User: The target is archaeal ribonuclease P protein component 2, part of the enzyme that trims precursor tRNA. Its site spans strands and neighbouring helices.

Target: MSSLPTLRDKKRYIAFEITSEQTITRQEIGEETMNSICSLFGDTGASEINFGLMSYDGRYGIIRCARDRTTETRAALACMNKIHGSRVSIQVLGISGTIKGAIEKFIQQPLNKEP

Starting nanobody: QVQLVESGGGLVQPGGSLRLSCAASGFLLSFYKMTWVRQAPGKGPEWIADIKGDSIKNRDDSTKGRFTISRDNAKNTLYLQMTSLKPEDTALYYCTARIPDDDEDEDPDHYRGPGTQVTVSS

Structure prediction before any mutation:
């Protein structure tokens, strides 16, 4: 009897930075990312991508996708250039198998570095 | 070094107010699920409230409406505003930081502070 894979082994976390004319709310970025995914890949593709917005502070965020769907998820992000009339630019900062890794490697400010 | 350091506790009379602080260093608390917890001598821990992103979840009915969790991202500090304090609120209060669980199947406490004592005595 084989054990089920852990949820960590089935997921990837993409850290991103958003630059925008106006501050984009968590609801707005979540909805528009899902809209982009569905536009590019349909409802079936969206289900396979398994998108989730894990953390977002108005500038940095972390999204979840299925382990083997990082390319599709990045494509959906790259297609987003306007949200509710505001121009946006989304830059992927890195990808990690854990949320902790995504935060620590790609988002954490140099609060840990002192002279 | 990752640290959580609570402050603001002390001796206060019933009906009084206190504001507890939990200062984080070494990580951005805005990206973690932050929780205030209290523990009185001889009792188990009581989870008061969580804050994760923009979402607040009050977990303890006895403090709901009297205690308010909040966060100041610029100061990397978590707060607990306590009002209408009662003797039964006497406890050690500490904060925890956990990685957000995207399906609630994984929930390791990653960071915990040493706590600040609150004593409510007439």
């Amino acid at each position: 009897m084989s054990s089920l894979p852990t949820l960590r082994d089935k997921k990837r976390y993409i850290a991103f930075e958003i630059t925008s004319e106006q501050t984009i709310t968590r609801q707005e970025i979540g909805e528009e990312t899902m809209n982009s995914i569905c536009s590019l890949f349909g409802d079936t593709g969206a289900s396979e991508i398994n998108f989730g917005l894990m953390s977002y502070d108005g500038r940095y965020g972390i999204i979840r996708c299925a382990r083997d769907r990082t390319t599709e998820t990045r494509a959906a992000l790259a297609c987003m250039n306007k949200i509710h009339g505001s121009r946006v630019s989304i830059q992927v900062l890195g990808i990690s198998g854990t949320i902790k890794g995504a935060i620590e490697k790609f988002i954490q400010q140099p609060l840990n570095k002192e002279p | 070094q990752v640290q959580l350091v609570e402050s603001g506790g002390g001796l206060v009379q019933p009906g009084g107010s206190l504001r507890l602080s939990c200062a984080a260093s070494g990580f951005l608390l805005s990206f973690y699920k932050m929780t205030w917890v209290r523990q009185a001598p001889g009792k188990g821990p009581e989870w008061i409230a969580d804050i994760k992103g923009d979402s607040i979840k009050n977990r303890d009915d006895s403090t709901k409406g009297r205690f308010t969790i909040s966060r100041d991202n610029a100061k990397n500090t978590l707060y607990l505003q306590m009002t209408s304090l009662k003797p039964e609120d006497t406890a050690l209060y500490y904060c925890t930081a956990r990685i957000p669980d995207d399906d609630e199947d994984e929930d390791p406490d990653h960071y915990r502070g040493p706590g600040t004592q609150v004593t409510v005595s007439s």

How do they meet?

Reply: All structures and outcomes here are computed predictions, and none comes from an assay. Numbering runs sequentially along each chain, without an antibody scheme. The binder's CDR1 lies against target Tyr60, Ile103 and Ile107, while CDR3 reaches target Lys11. Residues not marked as the target's are the binder's.

User: What about phenylalanine in place of Leu28 and aspartate in place of Glu106?

Reply: Leu28 in CDR1 rests on target Leu111, and Glu106 in CDR3 grazes target Arg8. Predicted binding is essentially unchanged, so the parent sequence stays. Phe28 adds target Tyr60 and Ile107, but losses elsewhere, including Gly26's hydrogen bond to target Gln108, may offset that.

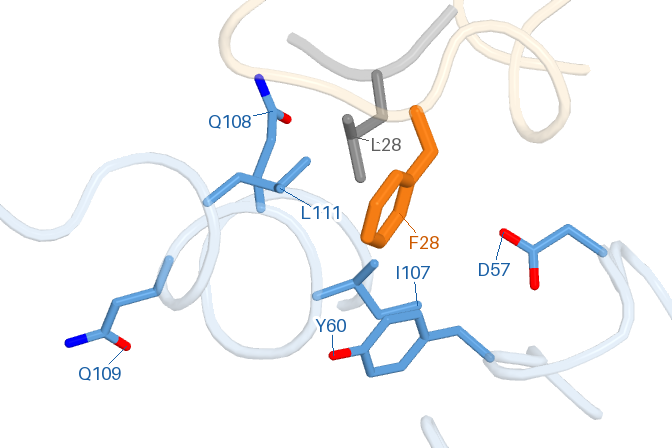
Phenylalanine (orange) in place of Leu28 (gray), with target residues including Tyr60 and Leu111 in blue. Throughout, dashed lines are the polar contacts of just the one model drawn; some don't hold up in repeat predictions, and the text doesn't count them.

User: Methionine in place of Gly26, glutamine in place of Leu28, tyrosine in place of Asp54 and aspartate in place of Glu106?

Reply: Gly26's backbone hydrogen-bonds to target Gln108 and Asn112, and Leu28 meets target Leu111. Asp54 and Glu106 only brush the target. This variant is less likely to bind, by the model. It has no reliable placement, so contacts cannot explain why.

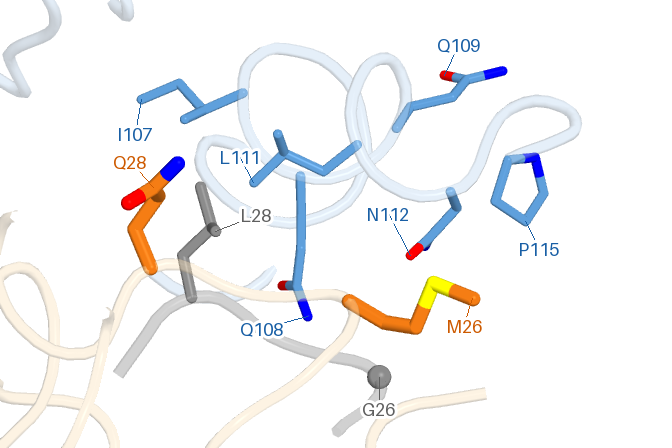
Glutamine and methionine in place of Leu28 and Gly26, near target Gln108 and Leu111.

User: Lysine in place of Leu28 and tyrosine in place of Lys52?

Reply: Leu28 touches target Leu111, and Lys52 in CDR2 skims target Met54. The variant is predicted to bind more tightly and becomes the parent sequence. Lys28 forms a salt bridge with target Asp57 while lying against target Tyr60 and Leu111. Tyr52 hydrogen-bonds to target Ser55, and Asp54 now pairs with target Arg26. Lysine plausibly offers both a greasy stem and a complementary charge, though either mutation could be responsible.

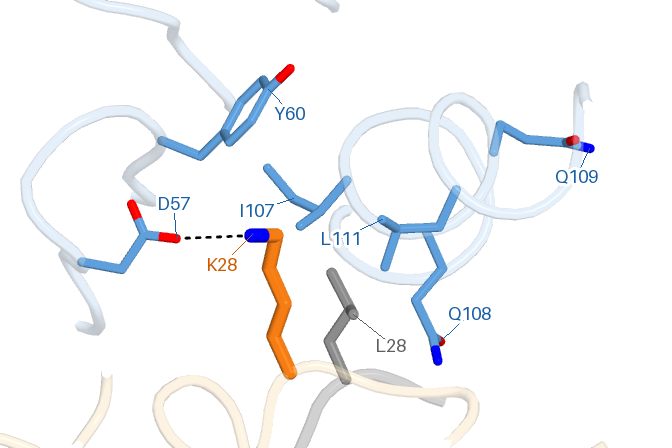
Lysine in place of Leu28, near target Asp57 and Tyr60.

User: Leucine in place of Lys28, lysine in place of Tyr52, glutamate in place of Asp54 and alanine in place of Arg98?

Reply: The first three engage target Asp57, Ser55 and Arg26 respectively, while Arg98 has no lasting contact. The calculation disfavors this variant and leaves its position uncertain, perhaps because those polar links are disturbed.

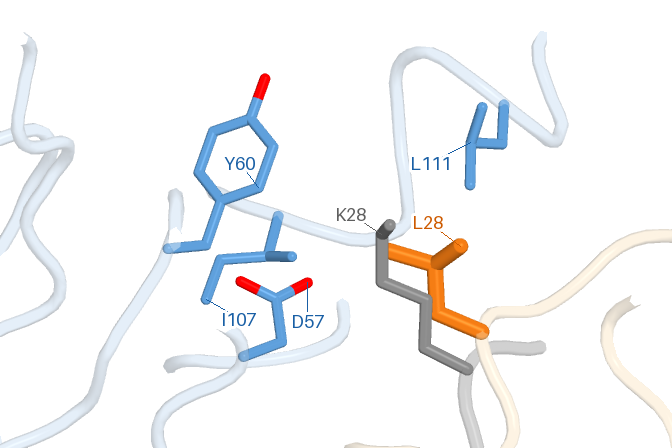
Leucine in place of Lys28, near target Asp57 and Leu111.

User: Tyrosine in place of Lys28 and phenylalanine in place of Pro100?

Reply: Lys28 pairs with target Asp57, and Pro100 sits against target Ile99. The mutations are predicted to destabilize the complex. No dependable structure emerges, but removing lysine's charge may contribute.

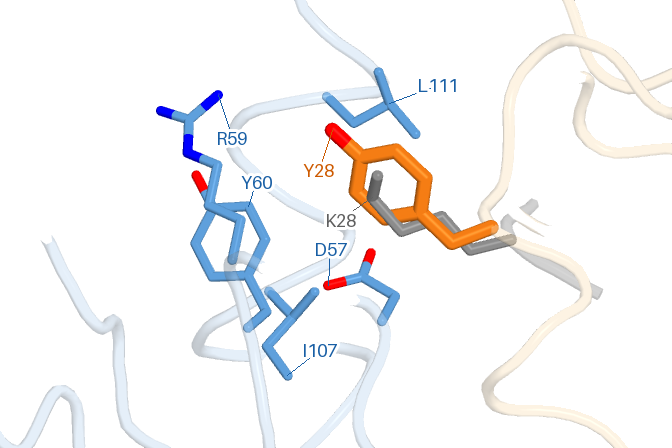
Tyrosine in place of Lys28, near target Asp57 and Tyr60.

User: Alanine in place of Gly26 and leucine in place of Phe27?

Reply: Gly26's backbone bonds to target Gln108, which Phe27 just grazes. The calculation favors the pair, and both carry forward. Those contacts persist, and Lys28 gains packing against target Ile107, suggesting a subtle adjustment of CDR1.

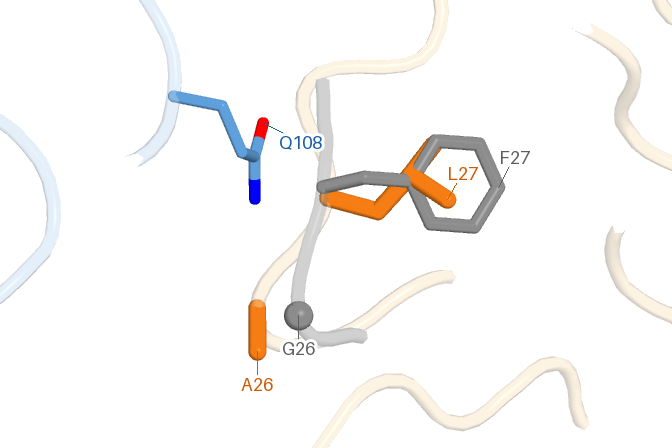
Alanine and leucine in place of Gly26 and Phe27, near target Gln108.

User: Glycine in place of Ala26, leucine in place of Phe31, and tyrosines in place of Lys33 and Pro100?

Reply: Ala26 bonds to target Gln108, and Phe31 nestles among target residues including Tyr60, Ile62, Ile103 and Ile107. Lys33 has no steady partner, while Pro100 meets target Ile99. This variant is predicted to bind far more tightly and becomes the parent sequence.

The binder shifts. Leu31 keeps much of the hydrophobic packing and adds a backbone hydrogen bond to target Ser55. Gly26, Ser30 and Tyr52 gain hydrogen bonds to target Asn112, Asp57 and Arg26 respectively, while the new tyrosines contact little. The smaller leucine may let CDR1 settle closer, although no mutation is isolated.

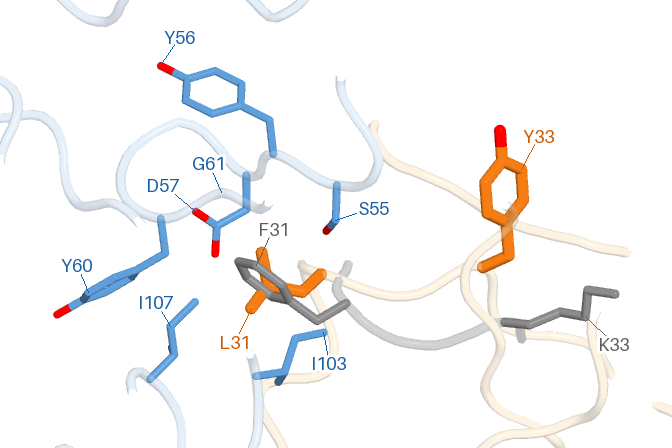
Leucine and tyrosine in place of Phe31 and Lys33, with target Ser55, Tyr60 and Ile103.

User: Phenylalanines in place of Leu27 and Leu31?

Reply: Leu27 brushes target Gln108, and Leu31 occupies the hydrophobic patch. By the model, binding becomes far less likely, with no convincing arrangement. A ring at position 31 may not fit the shifted interface.

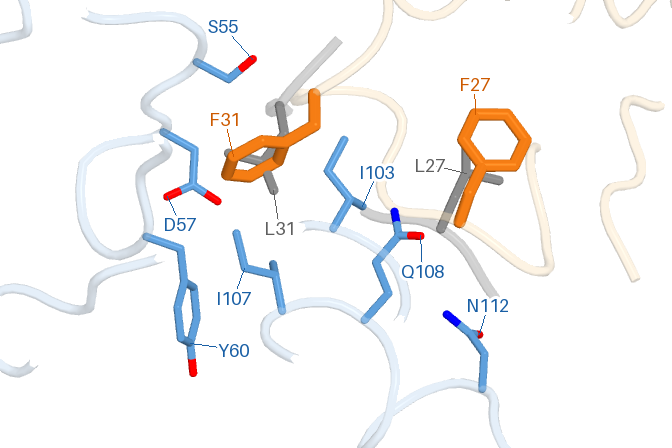
Phenylalanines in place of Leu31 and Leu27, near target Tyr60 and Gln108.

User: Phenylalanine in place of Leu31 and aspartate in place of His110?

Reply: Leu31 fills that patch, and His110 in CDR3 leans on target Ile99 and Lys100. The variant is strongly disfavored by the calculation and cannot be placed reliably. Phe31 is again a suspect, though again accompanied.

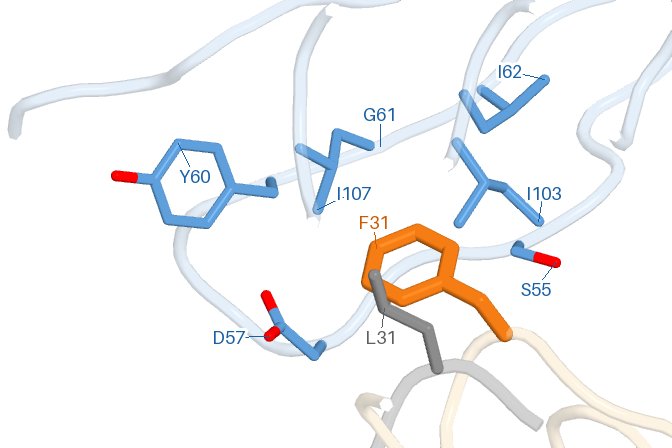
Phenylalanine in place of Leu31, near target Tyr60 and Ile103.

User: Lysine in place of Tyr32, aspartates in place of Tyr100 and Glu104, and asparagine in place of Asp102?

Reply: Tyr32 contacts target Ile103 and Gln108, and Tyr100 grazes target Met54. Asp102 and Glu104 form salt bridges with target Arg64 and Lys11 respectively. Predicted binding is much weaker. Without a trustworthy structure, lost aromatic packing and charge pairing are only plausible causes.

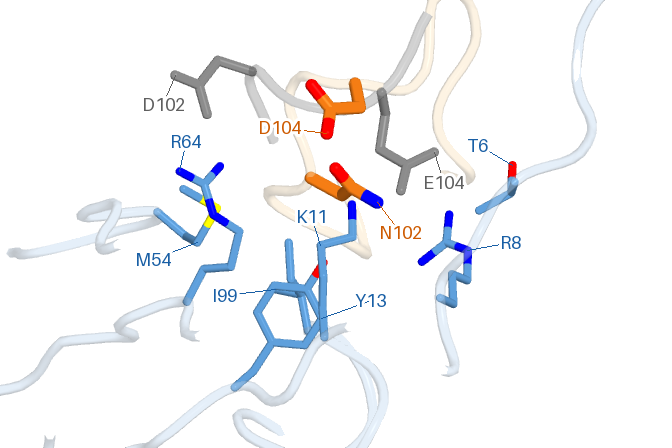
Aspartate and asparagine in place of Glu104 and Asp102, overlaid on the parent's pose near target Lys11 and Arg64.

User: Phenylalanine in place of Leu27, leucine in place of Lys28, aspartate in place of Tyr52 and glutamate in place of Pro108?

Reply: Leu27 skims target Gln108, Lys28 pairs with target Asp57, and Tyr52 bonds to target Arg26. Pro108 has no stable contact. The variant is predicted to bind more weakly. Leu28 retains packing but loses the salt bridge, and Asp52 holds no partner, which probably outweighs Phe27's added contact with target Gln108.

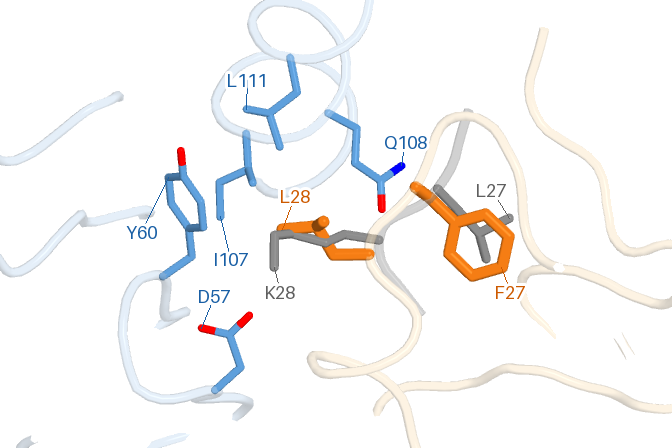
Leucine and phenylalanine in place of Lys28 and Leu27, near target Asp57 and Gln108.

User: Serine in place of Tyr100 and threonine in place of Glu104?

Reply: Tyr100 lightly touches target Met54, and Glu104 pairs with target Lys11. These mutations are predicted to destabilize the complex greatly. The binder moves, Thr104 finds no partner, and Asp101 also loses target Lys11, suggesting that the loop's salt bridges depend on one another.

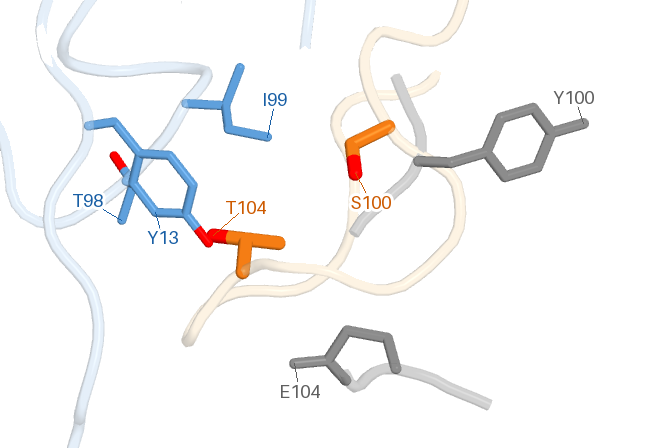
Threonine and serine in place of Glu104 and Tyr100, with the parent overlaid on the new pose near target Tyr13 and Ile99.

User: Lysine in place of Ile99 and glutamine in place of His110?

Reply: The binder's Ile99 lies against the target's Met54, Ser55 and Ile99, and His110 against target Ile99 and Lys100. The model rates binding far less likely and gives no settled placement. A charge probably suits this largely nonpolar surface poorly.

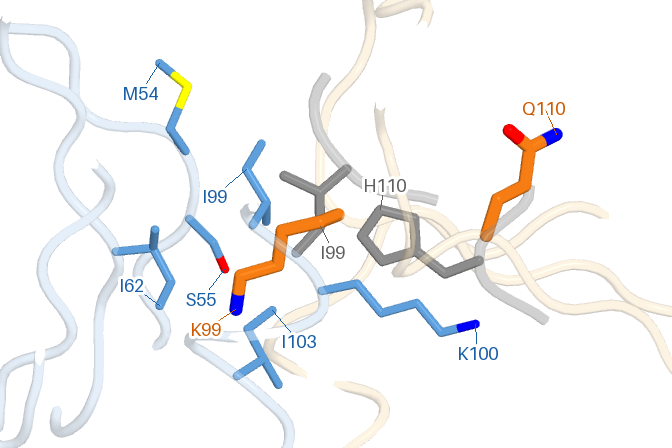
Lysine and glutamine in place of Ile99 and His110, overlaid on the parent's pose near target Met54 and Lys100.

User: Phenylalanine in place of Leu27 and glutamate in place of Asp101?

Reply: Leu27 grazes target Gln108. Asp101 bridges target Lys11 and Arg64 and hydrogen-bonds to target Tyr13. The calculation strongly disfavors the variant. The binder shifts and Glu101 has no steady contact despite keeping its charge. Side-chain length may therefore matter, though Phe27 could contribute.

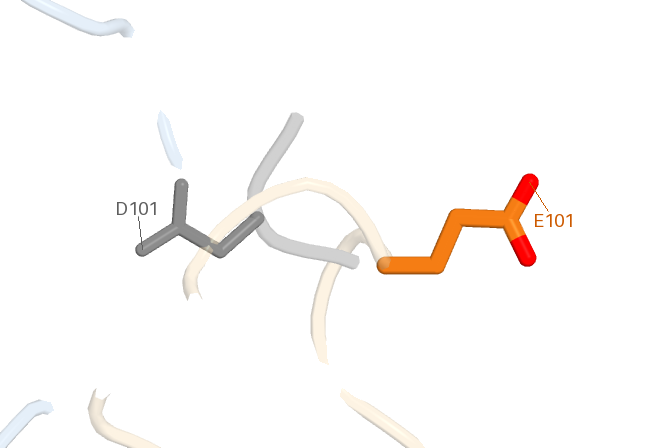
Glutamate in place of Asp101, with the parent overlaid on the new pose and no target residue near enough to draw.

User: Tyrosine in place of Asp101 and methionine in place of Glu104?

Reply: Both acids pair with target Lys11, and Asp101 also with target Arg64. Much weaker binding is predicted. Tyr101 keeps only target Met54, and Met104 holds nothing, so packing apparently cannot replace those salt bridges.

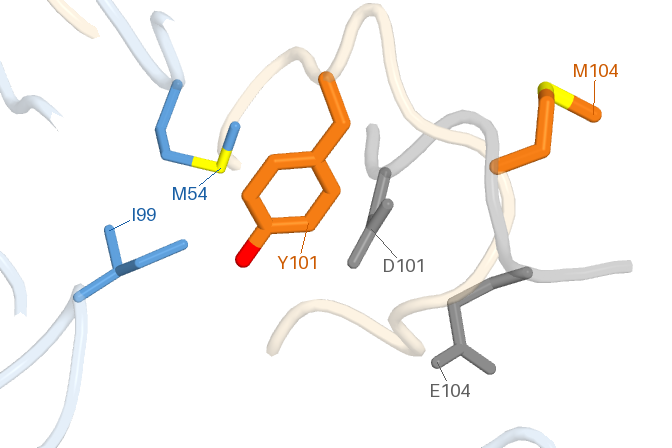
Tyrosine and methionine in place of Asp101 and Glu104, with the parent overlaid on the new pose near target Met54 and Ile99.

User: Alanines in place of Gly26 and Tyr32, isoleucine in place of Leu27 and threonine in place of Ile99?

Reply: Gly26 and Tyr32 bond to target Gln108, which Leu27 brushes. Tyr32 also covers target Ile103, and Ile99 covers target Met54. This variant is far less likely to bind, by the model. Its geometry is unresolved, but smaller side chains may leave hydrophobic surface uncovered.

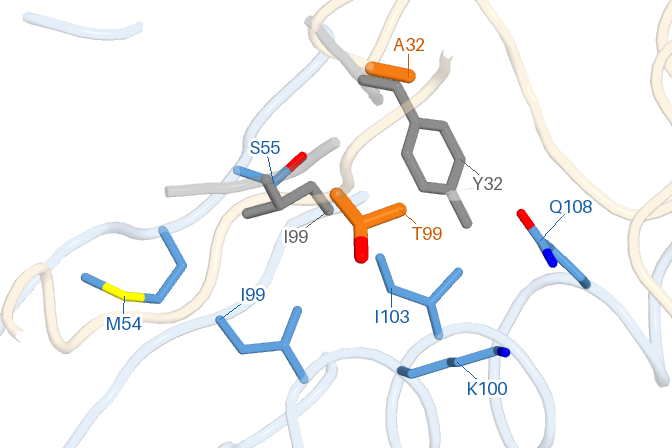
Threonine and alanine in place of Ile99 and Tyr32, overlaid on the parent's pose near target Met54 and Ile103.

User: Asparagine in place of Leu27, serine in place of Leu31, arginine in place of Tyr32 and glycine in place of Asp101?

Reply: Leu27 contacts little, Leu31 and Tyr32 share target Ile103, and Asp101 bridges target Lys11 and Arg64. Severe destabilization is predicted, with no credible placement, possibly because packing and charge pairing go together.

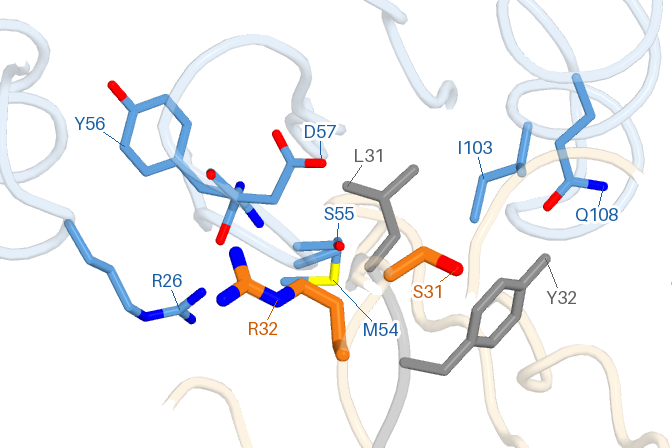
Serine and arginine in place of Leu31 and Tyr32, overlaid on the parent's pose near target Ser55 and Ile103.

User: Alanine in place of Gly26, phenylalanine in place of Leu31, and aspartates in place of Tyr32 and Glu104?

Reply: Gly26 bonds to target Gln108 and Asn112, Leu31 and Tyr32 cover target Ile103, and Glu104 pairs with target Lys11. The combination is heavily disfavored by the calculation. No firm structure shows why, though crowding and charge at the hydrophobic patch are candidates.

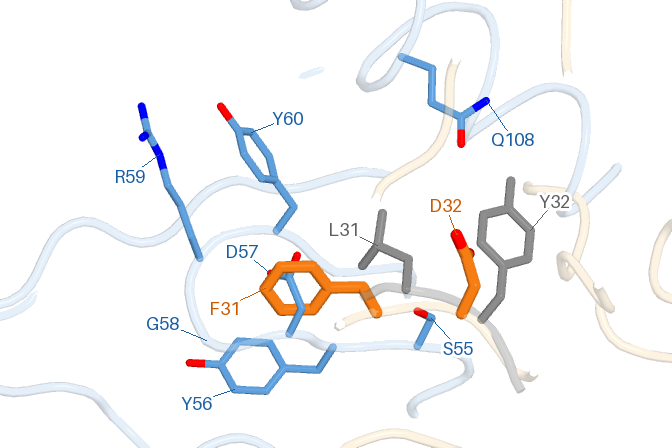
Phenylalanine and aspartate in place of Leu31 and Tyr32, overlaid on the parent's pose near target Asp57 and Tyr60.

User: Which design comes out best?

Reply: The one carrying Leu27, Lys28, Leu31, Tyr33, Tyr52 and Tyr100, which is predicted to bind far more tightly than the start: QVQLVESGGGLVQPGGSLRLSCAASGLKLSLYYMTWVRQAPGKGPEWIADIYGDSIKNRDDSTKGRFTISRDNAKNTLYLQMTSLKPEDTALYYCTARIYDDDEDEDPDHYRGPGTQVTVSS

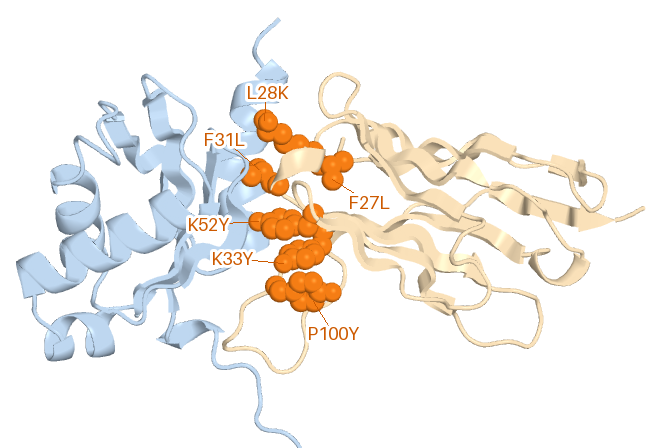
The final complex, with the target pale blue, the binder pale orange and side chains that differ from the start as orange spheres.

User: What does this target want from a binder?

Reply: The predictions favor a hydrophobic centre flanked by matched charges. Leu31, Tyr32 and Ile99 cover the surface around target Met54, Tyr60 and Ile103, with His110 against target Ile99 and Lys100. Lys28 complements target Asp57, Tyr52 meets target Arg26, and Gly26's backbone bonds to target Gln108 and Asn112. Acids at positions 101 to 104 engage target Lys11 and Arg64, with the short aspartate apparently preferred at 101.

In this arrangement, the predictions argue against phenylalanine at 31, small or charged replacements at 32 and 99, and removing the CDR3 acids. Because every variant combines mutations, each single-position preference remains an inference.